# Fitting an antibody to Cx9C motif-containing protein 4

A surface that mixes hydrophobic and charged groups poses a chemical problem: a binder must cover the nonpolar atoms without stranding the polar ones away from water or a partner. This site on mitochondrial Cx9C motif-containing protein 4, from Lachancea thermotolerans, presents such a mixture across its helices and loops.

Target sequence: MTDPCKPQACAIQGCLTKTGFDESKCSHLIDSLYECCSKFYNERGADARTPCCPVPSLLRLKLEQRACGPLDAKRVR

Starting antibody Fv: VH: EVQLVQSGAEVKKPGSSVKVSCKASGGTFSDYAYSWVRQAPGQGLEWMGVIVDIYNIIDYAQKFQGRVTITADESTSTAYMELSSLRSEDTAVYYCARGSLNSRGPLLDYWGQGTLVTVSS VL: NFMLTQPHSVSESPGKTVTISCTRSSGSIGSSYVQWYQQRPGSAPTTVIYRDNERPSGVPDRFSGSIDSSSNSASLTISGLKTEDEADYYCQSRGSSSGHIVFGGGTKLTVL

Modelled complex:
């Protein structure tokens, strides 16, 4: 059984492990995962789950943080 | 303020299991990697494994593969480490430590206070 | 797999300078960042150097880190030694393919 978005999740794991957990060096892969997760929820509904995706509320938070930049997102409360 | 508060000391029998908790405050739990590191009395630091919950990344040191389970619960901002088939040489202080994923900061930046696990007959 | 070797102990007088070495057994010391930790008795470790030579906020500038490719080692240098610097010091690096964290054996610094 193949979990939705597993290739994107595996790519991030490889990149973060290789770069010492530096998200900035893996940004394209993170965007690809979030795009996959957004499509997954749009197609299957917000109650659907896969271990490869954050839950919809956390996905939304992370998308908002990335639109504002990491430091600016932490200052918006 | 950043705090990692660990569960209290435990005394265990050989062959049993222990599960240590690490509750994080300060910042968003999902922004960090959480590692477990132990230190036997009078000895150095020994890395056991890491979890990055938002990406479902869990990785273990080879020495502990098969005996250690690291988990997290984002809703309670808590990381867990469970060590099974305990032996007397597992007596140590067990630390959780975290590092940021969204900067080029230190890998293990904030540490919990440590949890003494004593394994004795 | 590799080891990081540190001297077991070093000592020096207040006001002087000490250097603690950290030698990598296989693979290049420069292939991954080196981080240094200070641990006082009964306390958790704290970071004094990360990314080879950077200091976290609050760490005095008398703490410095360096890399020597020719000896395949990293060094922590503490100048203007104070009695409060008396502690155990650990270096740390990562495997380049595995990402696993490796600590050095630790060095006990005594300030006489």
């Amino acid at each position: 059984m193949t979990d939705p978005c597993k290739p994107q999740a595996c790519a991030i794991q490889g990149c973060l492990t290789k770069t010492g957990f530096d998200e900035s060096k893996c940004s394209h892969l993170i965007d690809s995962l979030y795009e996959c997760c957004s499509k997954f929820y749009n197609e299957r509904g917000a109650d659907a789950r896969t271990p490869c995706c954050p839950v919809p509320s956390l996905l939304r938070l992370k998308l908002e943080q990335r639109a504002c930049g990491p430091l600016d997102a932490k200052r918006v409360r | 303020e950043v705090q990692l508060v660990q569960s209290g000391a435990e005394v265990k029998k050989p062959g049993s299991s222990v599960k240590v908790s690490c509750k994080a405050s300060g910042g968003t739990f999902s922004d960090y990697a959480y590692s477990w590191v132990r230190q036997a009395p009078g000895q150095g630091l020994e890395w056991m494994g890491v979890i990055v919950d938002i990406y479902n990344i869990i990785d273990y040191a080879q020495k502990f593969q098969g005996r250690v389970t690291i988990t997290a619960d984002e809703s309670t901002s808590t990381a867990y480490m469970e060590l099974s088939s305990l032996r007397s040489e597992d007596t140590a202080v067990y630390y959780c430590a975290r590092g940021s994923l969204n900067s080029r900061g230190p890998l293990l930046d904030y540490w919990g206070q440590g949890t003494l696990v004593t394994v004795s007959s | 797999n590799f080891m990081l070797t540190q001297p077991h102990s070093v000592s020096e007088s207040p006001g002087k300078t000490v250097t603690i070495s950290c030698t990598r057994s296989s693979g290049s010391i420069g292939s991954s960042y080196v981080q240094w930790y200070q641990q006082r008795p009964g306390s958790a470790p704290t970071t004094v150097i990360y990314r080879d030579n950077e200091r976290p906020s609050g760490v005095p500038d008398r703490f410095s880190g360096s890399i020597d490719s020719s000896s395949n080692s990293a060094s922590l240098t503490i100048s203007g030694l104070k009695t409060e610097d008396e502690a155990d010091y650990y270096c740390q690096s990562r495997g380049s393919s595995s990402g696993h964290i490796v600590f050095g054996g630790g060095t006990k610094l005594t300030v006489l």

Every structure and outcome here is computed, and none rests on measurement. Residues are numbered sequentially along each chain.

In the starting model, heavy Y55 lies among target I12, L16, I30 and L33 and hydrogen-bonds to target E23. Heavy I54 rests against target L58 and K62, and heavy D31 forms a salt bridge with that lysine. Heavy V52, heavy L101 and light R94 gather around the target loop residue F21. Each variant is built from the current lead, initially this design, and compared with it.

## 1. Heavy Y34F and N102G, light G99S

Heavy Y34F and N102G with light G99S are evaluated together, and the prediction is slightly favorable. Heavy G102 gains a main-chain hydrogen bond to target F21, perhaps through glycine's flexibility. Light S99 also meets F21, whereas the glycine only grazed target T17. Heavy position 34 makes no lasting contact in either form. The contributions cannot be separated, and all three mutations enter the current lead.

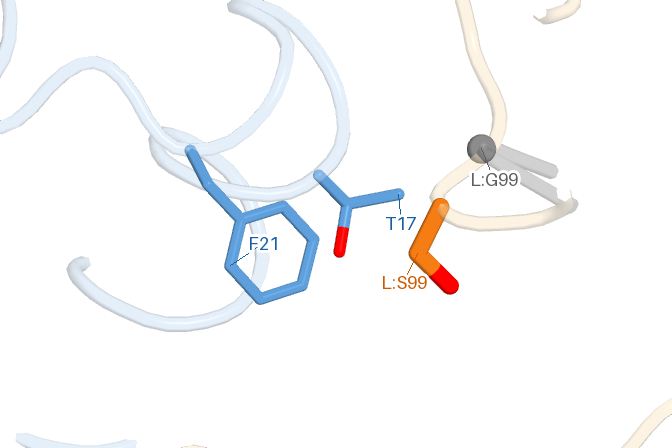
Light G99S beside target T17 and F21, with the old side chain gray, the new one orange and target residues blue. Here and below, any dashes link polar atoms that lie close in one sampled model; the text counts only contacts that most of the models share.

## 2. Heavy V52L

Introduced into the current lead, heavy V52L probably impairs predicted binding. Valine sits against target F21, but leucine loses that contact and only brushes target L16. Both are hydrophobic, so shape is the likelier issue. Despite some gains elsewhere, valine stays.

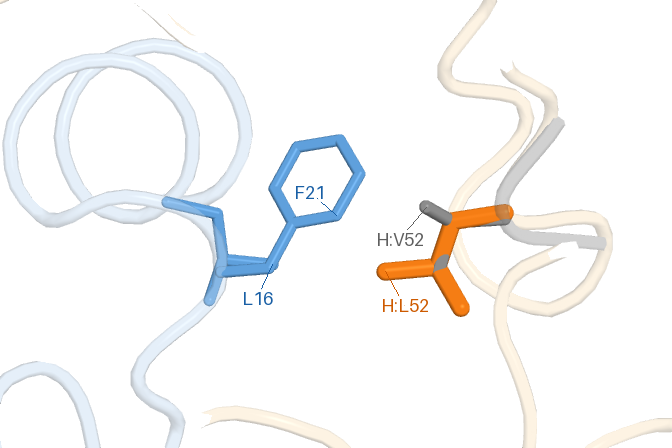
Heavy V52L with target L16 and F21.

## 3. Heavy S103N, light S96Y and S99V

The model indicates that heavy S103N with light S96Y and S99V leaves interface strength about the same. Light V99 covers target T17 as well as F21, but light Y96 finds no stable partner, and heavy N103, like serine, only skims the target loop. None is retained.

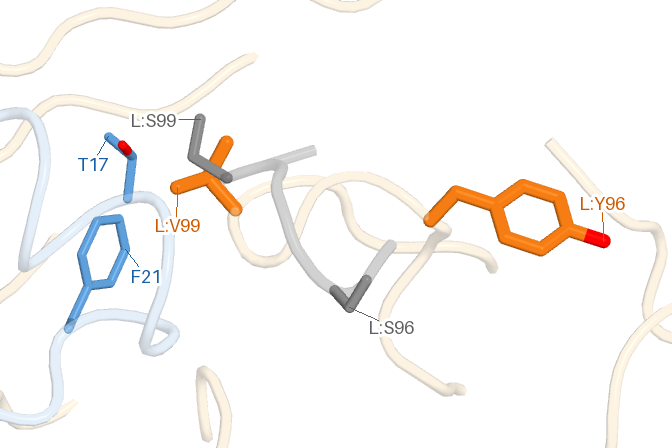
Light S99V and S96Y with target T17 and F21.

## 4. Heavy Y55V and G102R, light S97W

For heavy Y55V and G102R with light S97W, the conclusion is that predicted binding deteriorates sharply. No reliable pose emerges, and the variant is dropped. Valine lacks both the ring that lay against target I12, L16 and I30 and the hydroxyl available to E23. That loss is a plausible cause, although the two bulky additions may also interfere.

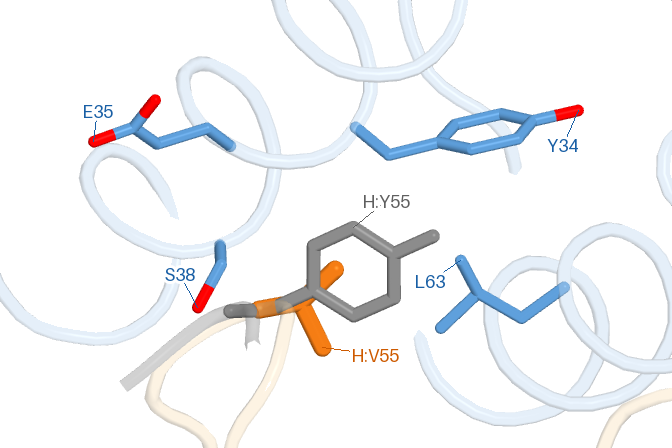
Heavy Y55V, with the earlier binder superimposed, and target Y34, E35, S38 and L63.

## 5. Light R94Y

The light R94Y variant probably performs worse than the current lead in the model. Tyrosine lies against target G20 just as arginine does. Elsewhere, some contacts form while heavy S30 leaves target L58, so no single cause stands out. Arginine remains.

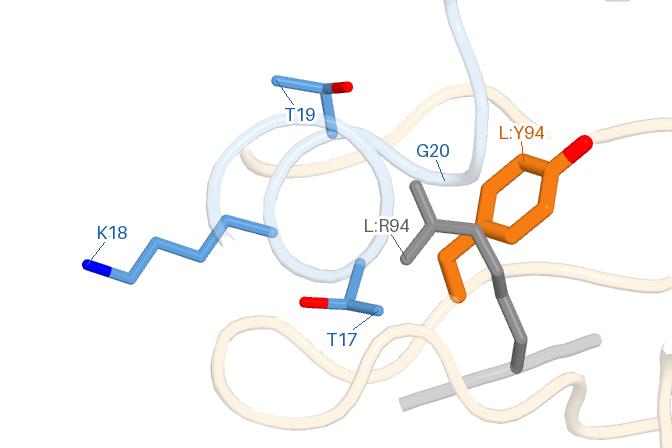
Light R94Y with target T17, K18, T19 and G20.

## 6. Heavy S103G and R104D, light R94Y

On balance, heavy S103G and R104D with light R94Y look neutral in the prediction. Heavy position 104, previously unengaged, forms a salt bridge with target R77. However, the pose shifts and light S99 loses target F21, while light Y94 stays on target G20. Gains and losses may cancel, and the lead is unchanged.

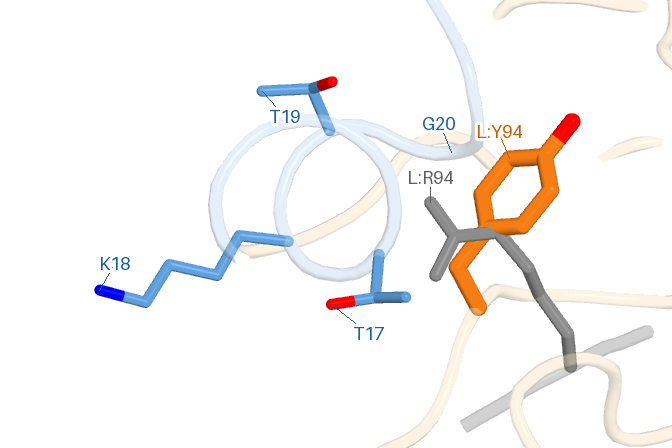
Light R94Y beside target T17 through G20.

## 7. Light R94S

Light R94S is assessed for its effect on binding, and the prediction is unfavorable. The short serine scarcely reaches target G20, which arginine covered. The antibody shifts, bringing heavy R98 near the like-charged target R77 and separating light S99 from target F21. Bulk at light position 94 may help set the pose, and serine is rejected.

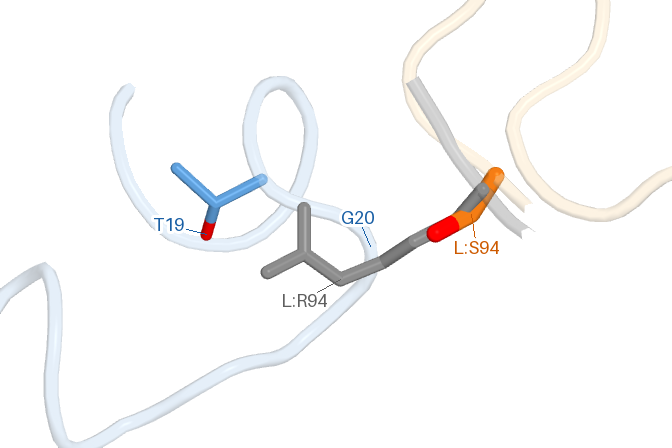
Light R94S, with the earlier binder superimposed, and target T19 and G20.

## 8. Heavy D53S and R104L, light R94Y and G95D

Placed in the current lead, heavy D53S and R104L with light R94Y and G95D hardly alter predicted binding. Light Y94 now reaches beyond target G20 to T17, T19 and F21, and hydrogen-bonds to the T17 backbone. The other mutated positions have no stable target contact before or after. Richer contacts at one residue need not improve the whole, and the set is not adopted.

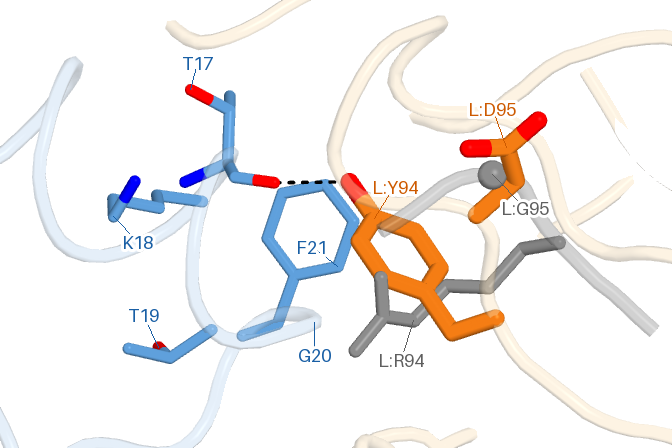
Light R94Y and G95D with target T17 through F21.

## 9. Heavy D31Y

According to the model, heavy D31Y greatly weakens the interface. A small acid paired with target K62 becomes a large neutral ring, and the antibody can no longer be placed with confidence. Lost charge, added bulk or both could be responsible. Aspartate stays.

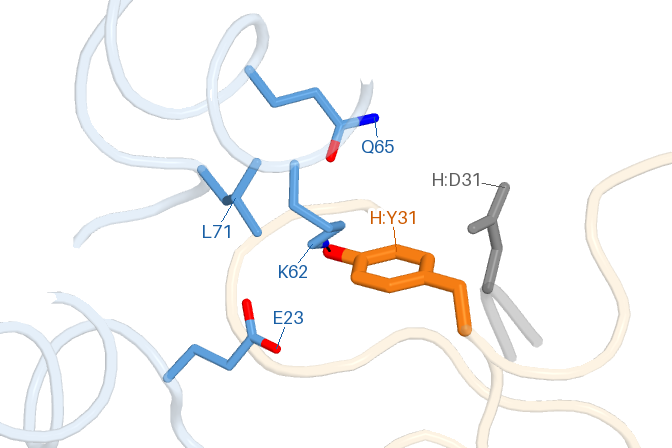
Heavy D31Y, with the earlier binder superimposed, and target E23, K62, Q65 and L71.

## 10. Heavy T28E and D31E, light R94L and S97K

The result for heavy T28E and D31E with light R94L and S97K is that predicted binding declines. Heavy E31 keeps the bridge to target K62 and adds a hydrogen bond to Q65, while heavy E28 settles against target L61. However, light L94 loosens contact with target G20, light K97 finds no partner, and heavy Y55 loses target I30. These losses may outweigh the gains, and the variant is discarded.

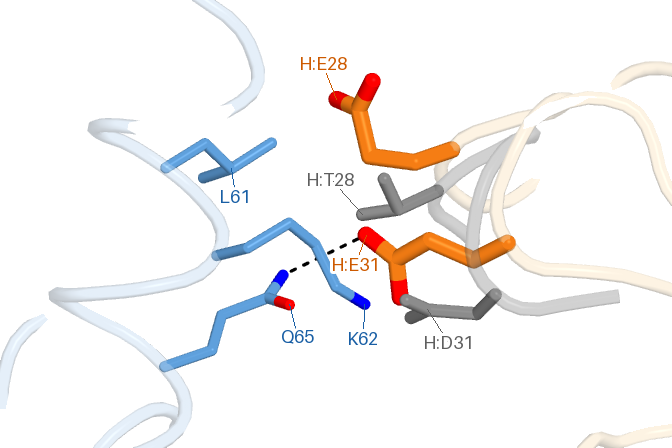
Heavy D31E and T28E with target L61, K62 and Q65.

## 11. Light R94Y, S96G and S99G

The variant with light R94Y, S96G and S99G is predicted to perform worse than the current lead. Its pose is uncertain, and it is set aside. Light S99G removes a side chain at a position touching target F21, and two added glycines may make this antibody loop too mobile.

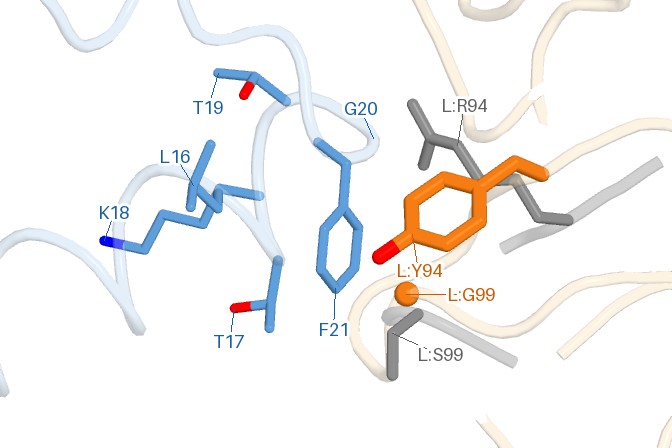
Light R94Y and S99G with target L16 through F21.

## 12. Heavy D31N

Overall, heavy D31N looks like an even trade in the model. A hydrogen bond to target K62 replaces the salt bridge, and further hydrogen bonds appear elsewhere. Charge therefore seems dispensable here, suggesting that tyrosine suffers from its size or its failure to partner the lysine. The lead keeps aspartate.

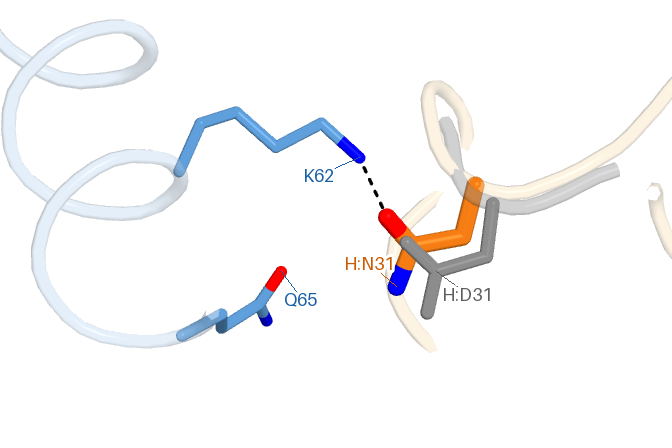
Heavy D31N with target K62 and Q65.

## 13. Heavy R104L and P106G, light R94Y and G95D

Heavy R104L and P106G with light R94Y and G95D are evaluated, and the prediction is favorable. Where arginine met only target G20, light Y94 covers T17, G20 and F21 and hydrogen-bonds to the T17 backbone. Heavy G106 just reaches target G20, and heavy S103 gains hydrogen bonds to target D22, possibly because removing proline frees the antibody loop.

Heavy L104 and light D95 make no lasting target contact, yet both also accompany the broader tyrosine contacts of variant 8, suggesting an indirect role. All four mutations pass into the current lead.

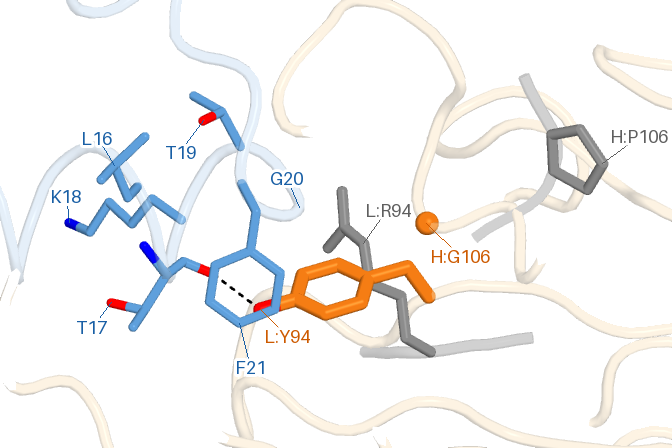
Light R94Y and heavy P106G with target L16 through F21.

## 14. Heavy I54L, N56S and L101G

Swapped into the current lead, heavy I54L, N56S and L101G severely impair predicted binding. No dependable pose remains. In the lead, heavy I54 touches target L58 and K62, heavy N56 bonds to the target P51 backbone, and heavy L101 both packs and pairs backbones with target E23. With all three altered, blame cannot be assigned, and none is kept.

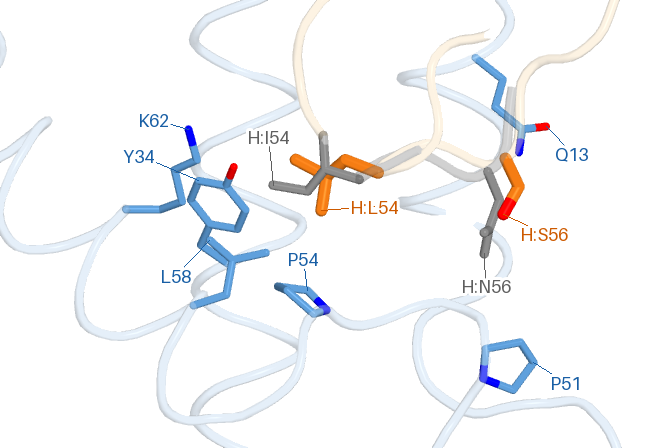
Heavy I54L and N56S with target Q13, Y34, P51, P54, L58 and K62.

## 15. Heavy I57Y

The model suggests that heavy I57Y leaves the interface about as strong as before. Tyrosine preserves packing with target Q13, L16 and F21 and hydrogen-bonds to T17. Heavy S103 loses its bonds to target D22, which may offset the gain. Isoleucine stays.

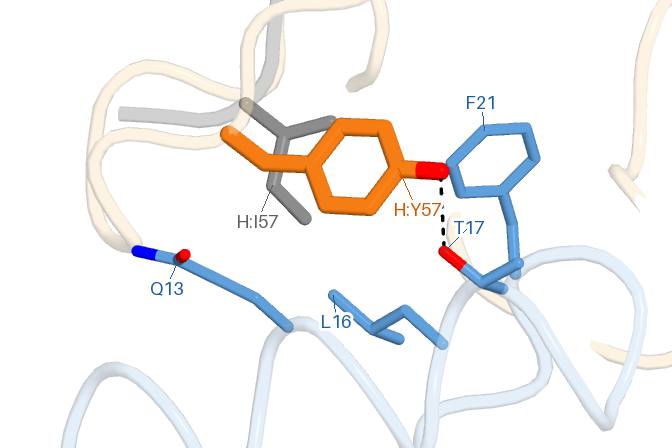
Heavy I57Y with target Q13, L16, T17 and F21.

## 16. Heavy G102S and G106P, light S99G

For heavy G102S and G106P with light S99G, the finding is that predicted binding deteriorates. Heavy S102 and P106 engage target F21 more closely than the glycines did, but light G99 retains little contact with target T17. Farther away, heavy I54 loses target L58, and heavy Y55 loses hydrogen bonds to target Q13 and Y34. A closer fit at the loop may come at the helices' expense. The lead stands.

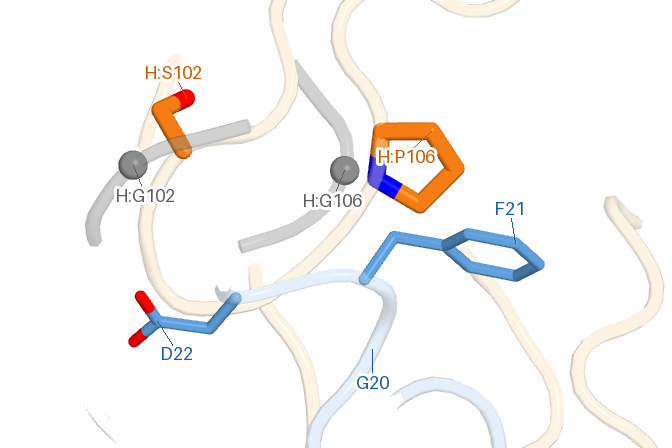
Heavy G102S and G106P with target G20, F21 and D22.

## 17. Heavy D53S

The heavy D53S variant performs worse than the current lead in the prediction. Neither side chain holds a target contact, so direct interactions offer no explanation. Nearby heavy Y55 loses contacts with target Q13 and E23, suggesting that aspartate supports the antibody loop. The same mutation may have masked a benefit in variant 8. Aspartate is retained.

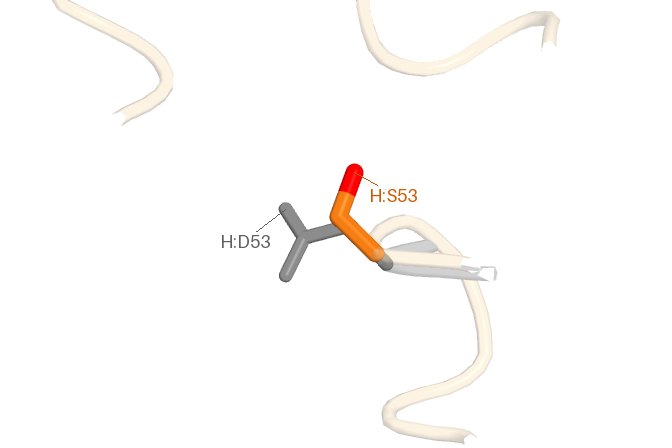
Heavy D53S, with no target residue near enough to show.

## 18. Heavy I54F

All told, heavy I54F looks like an improvement in the model. Phenylalanine keeps isoleucine's contacts with target L58 and K62 and extends to target Y34 and P54. A flat ring suits aromatic and proline surfaces, and probably fills this patch more completely. The mutation joins the current lead.

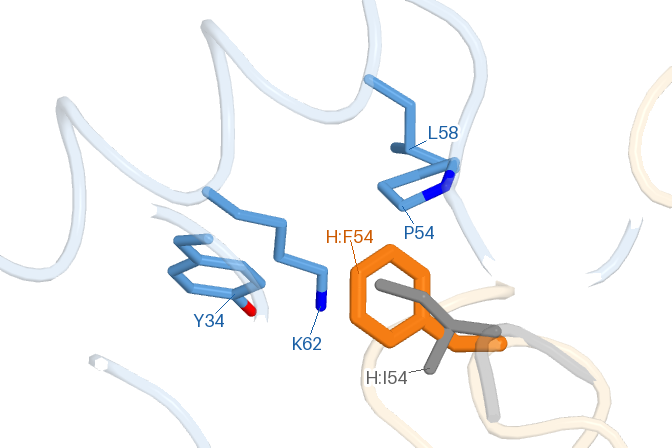
Heavy I54F with target Y34, P54, L58 and K62.

## 19. Heavy F54L, L101G and G102I

Heavy F54L, L101G and G102I are assessed together, and the prediction is strongly unfavorable. The model finds no trustworthy pose. The variant removes the ring facing target Y34 and P54, strips the leucine from target F21 and E23, and adds bulk beside the target loop. It shares heavy L54 and G101 with variant 14, casting suspicion on both without isolating either. It is not retained.

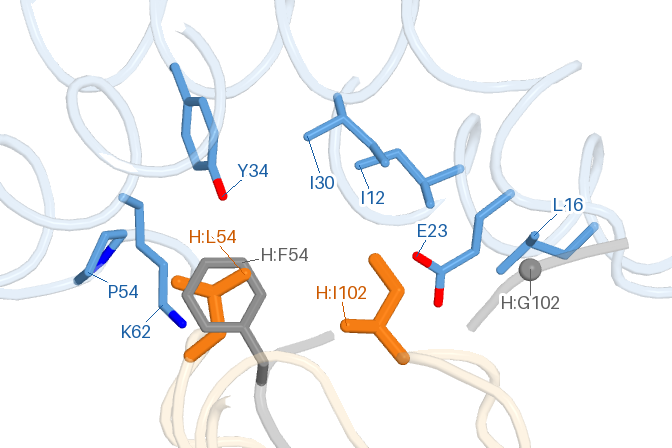
Heavy F54L and G102I with target I12, L16, E23, I30, Y34, P54 and K62.

## What the target asks of a binder

Variant 18 is the best design overall, carrying heavy Y34F, I54F, N102G, R104L and P106G with light R94Y, G95D and G99S. It is predicted to be far better than the start, with moderate confidence in its interface.

Final sequence: VH: EVQLVQSGAEVKKPGSSVKVSCKASGGTFSDYAFSWVRQAPGQGLEWMGVIVDFYNIIDYAQKFQGRVTITADESTSTAYMELSSLRSEDTAVYYCARGSLGSLGGLLDYWGQGTLVTVSS VL: NFMLTQPHSVSESPGKTVTISCTRSSGSIGSSYVQWYQQRPGSAPTTVIYRDNERPSGVPDRFSGSIDSSSNSASLTISGLKTEDEADYYCQSYDSSSSHIVFGGGTKLTVL

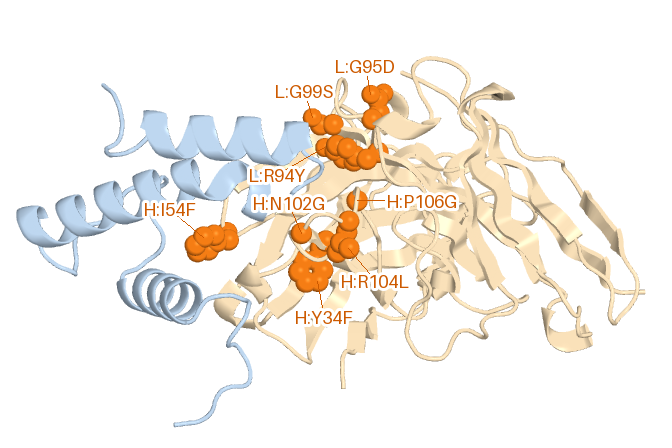
The final complex, with the target pale blue, the binder pale orange and side chains that differ from the start as orange spheres.

Against the target helices, the predictions favor two adjacent aromatics: heavy F54 on target Y34, P54, L58 and K62, and heavy Y55 on target I12, L16 and I30, hydrogen-bonded to E23. Heavy position 31 suits a compact polar partner for target K62, either aspartate or asparagine, while heavy position 57 accepts isoleucine or tyrosine.

Around the target loop, they favor enclosing F21 with heavy V50, V52 and L101 and light Y94, while heavy S103 hydrogen-bonds to target D22 and S24. Light Y94 also bonds to the target T17 backbone, but is favored only in company with the other mutations of variant 13.

The predictions argue against tyrosine at heavy 31, serine at heavy 53 or light 94, and probably leucine at heavy 52. Combinations that shorten heavy Y55 or L101, or return light S99 to glycine, also fare poorly. The favored binder covers both hydrophobic patches, partners the polar groups beside them, and preserves the residues that appear to support its own loops.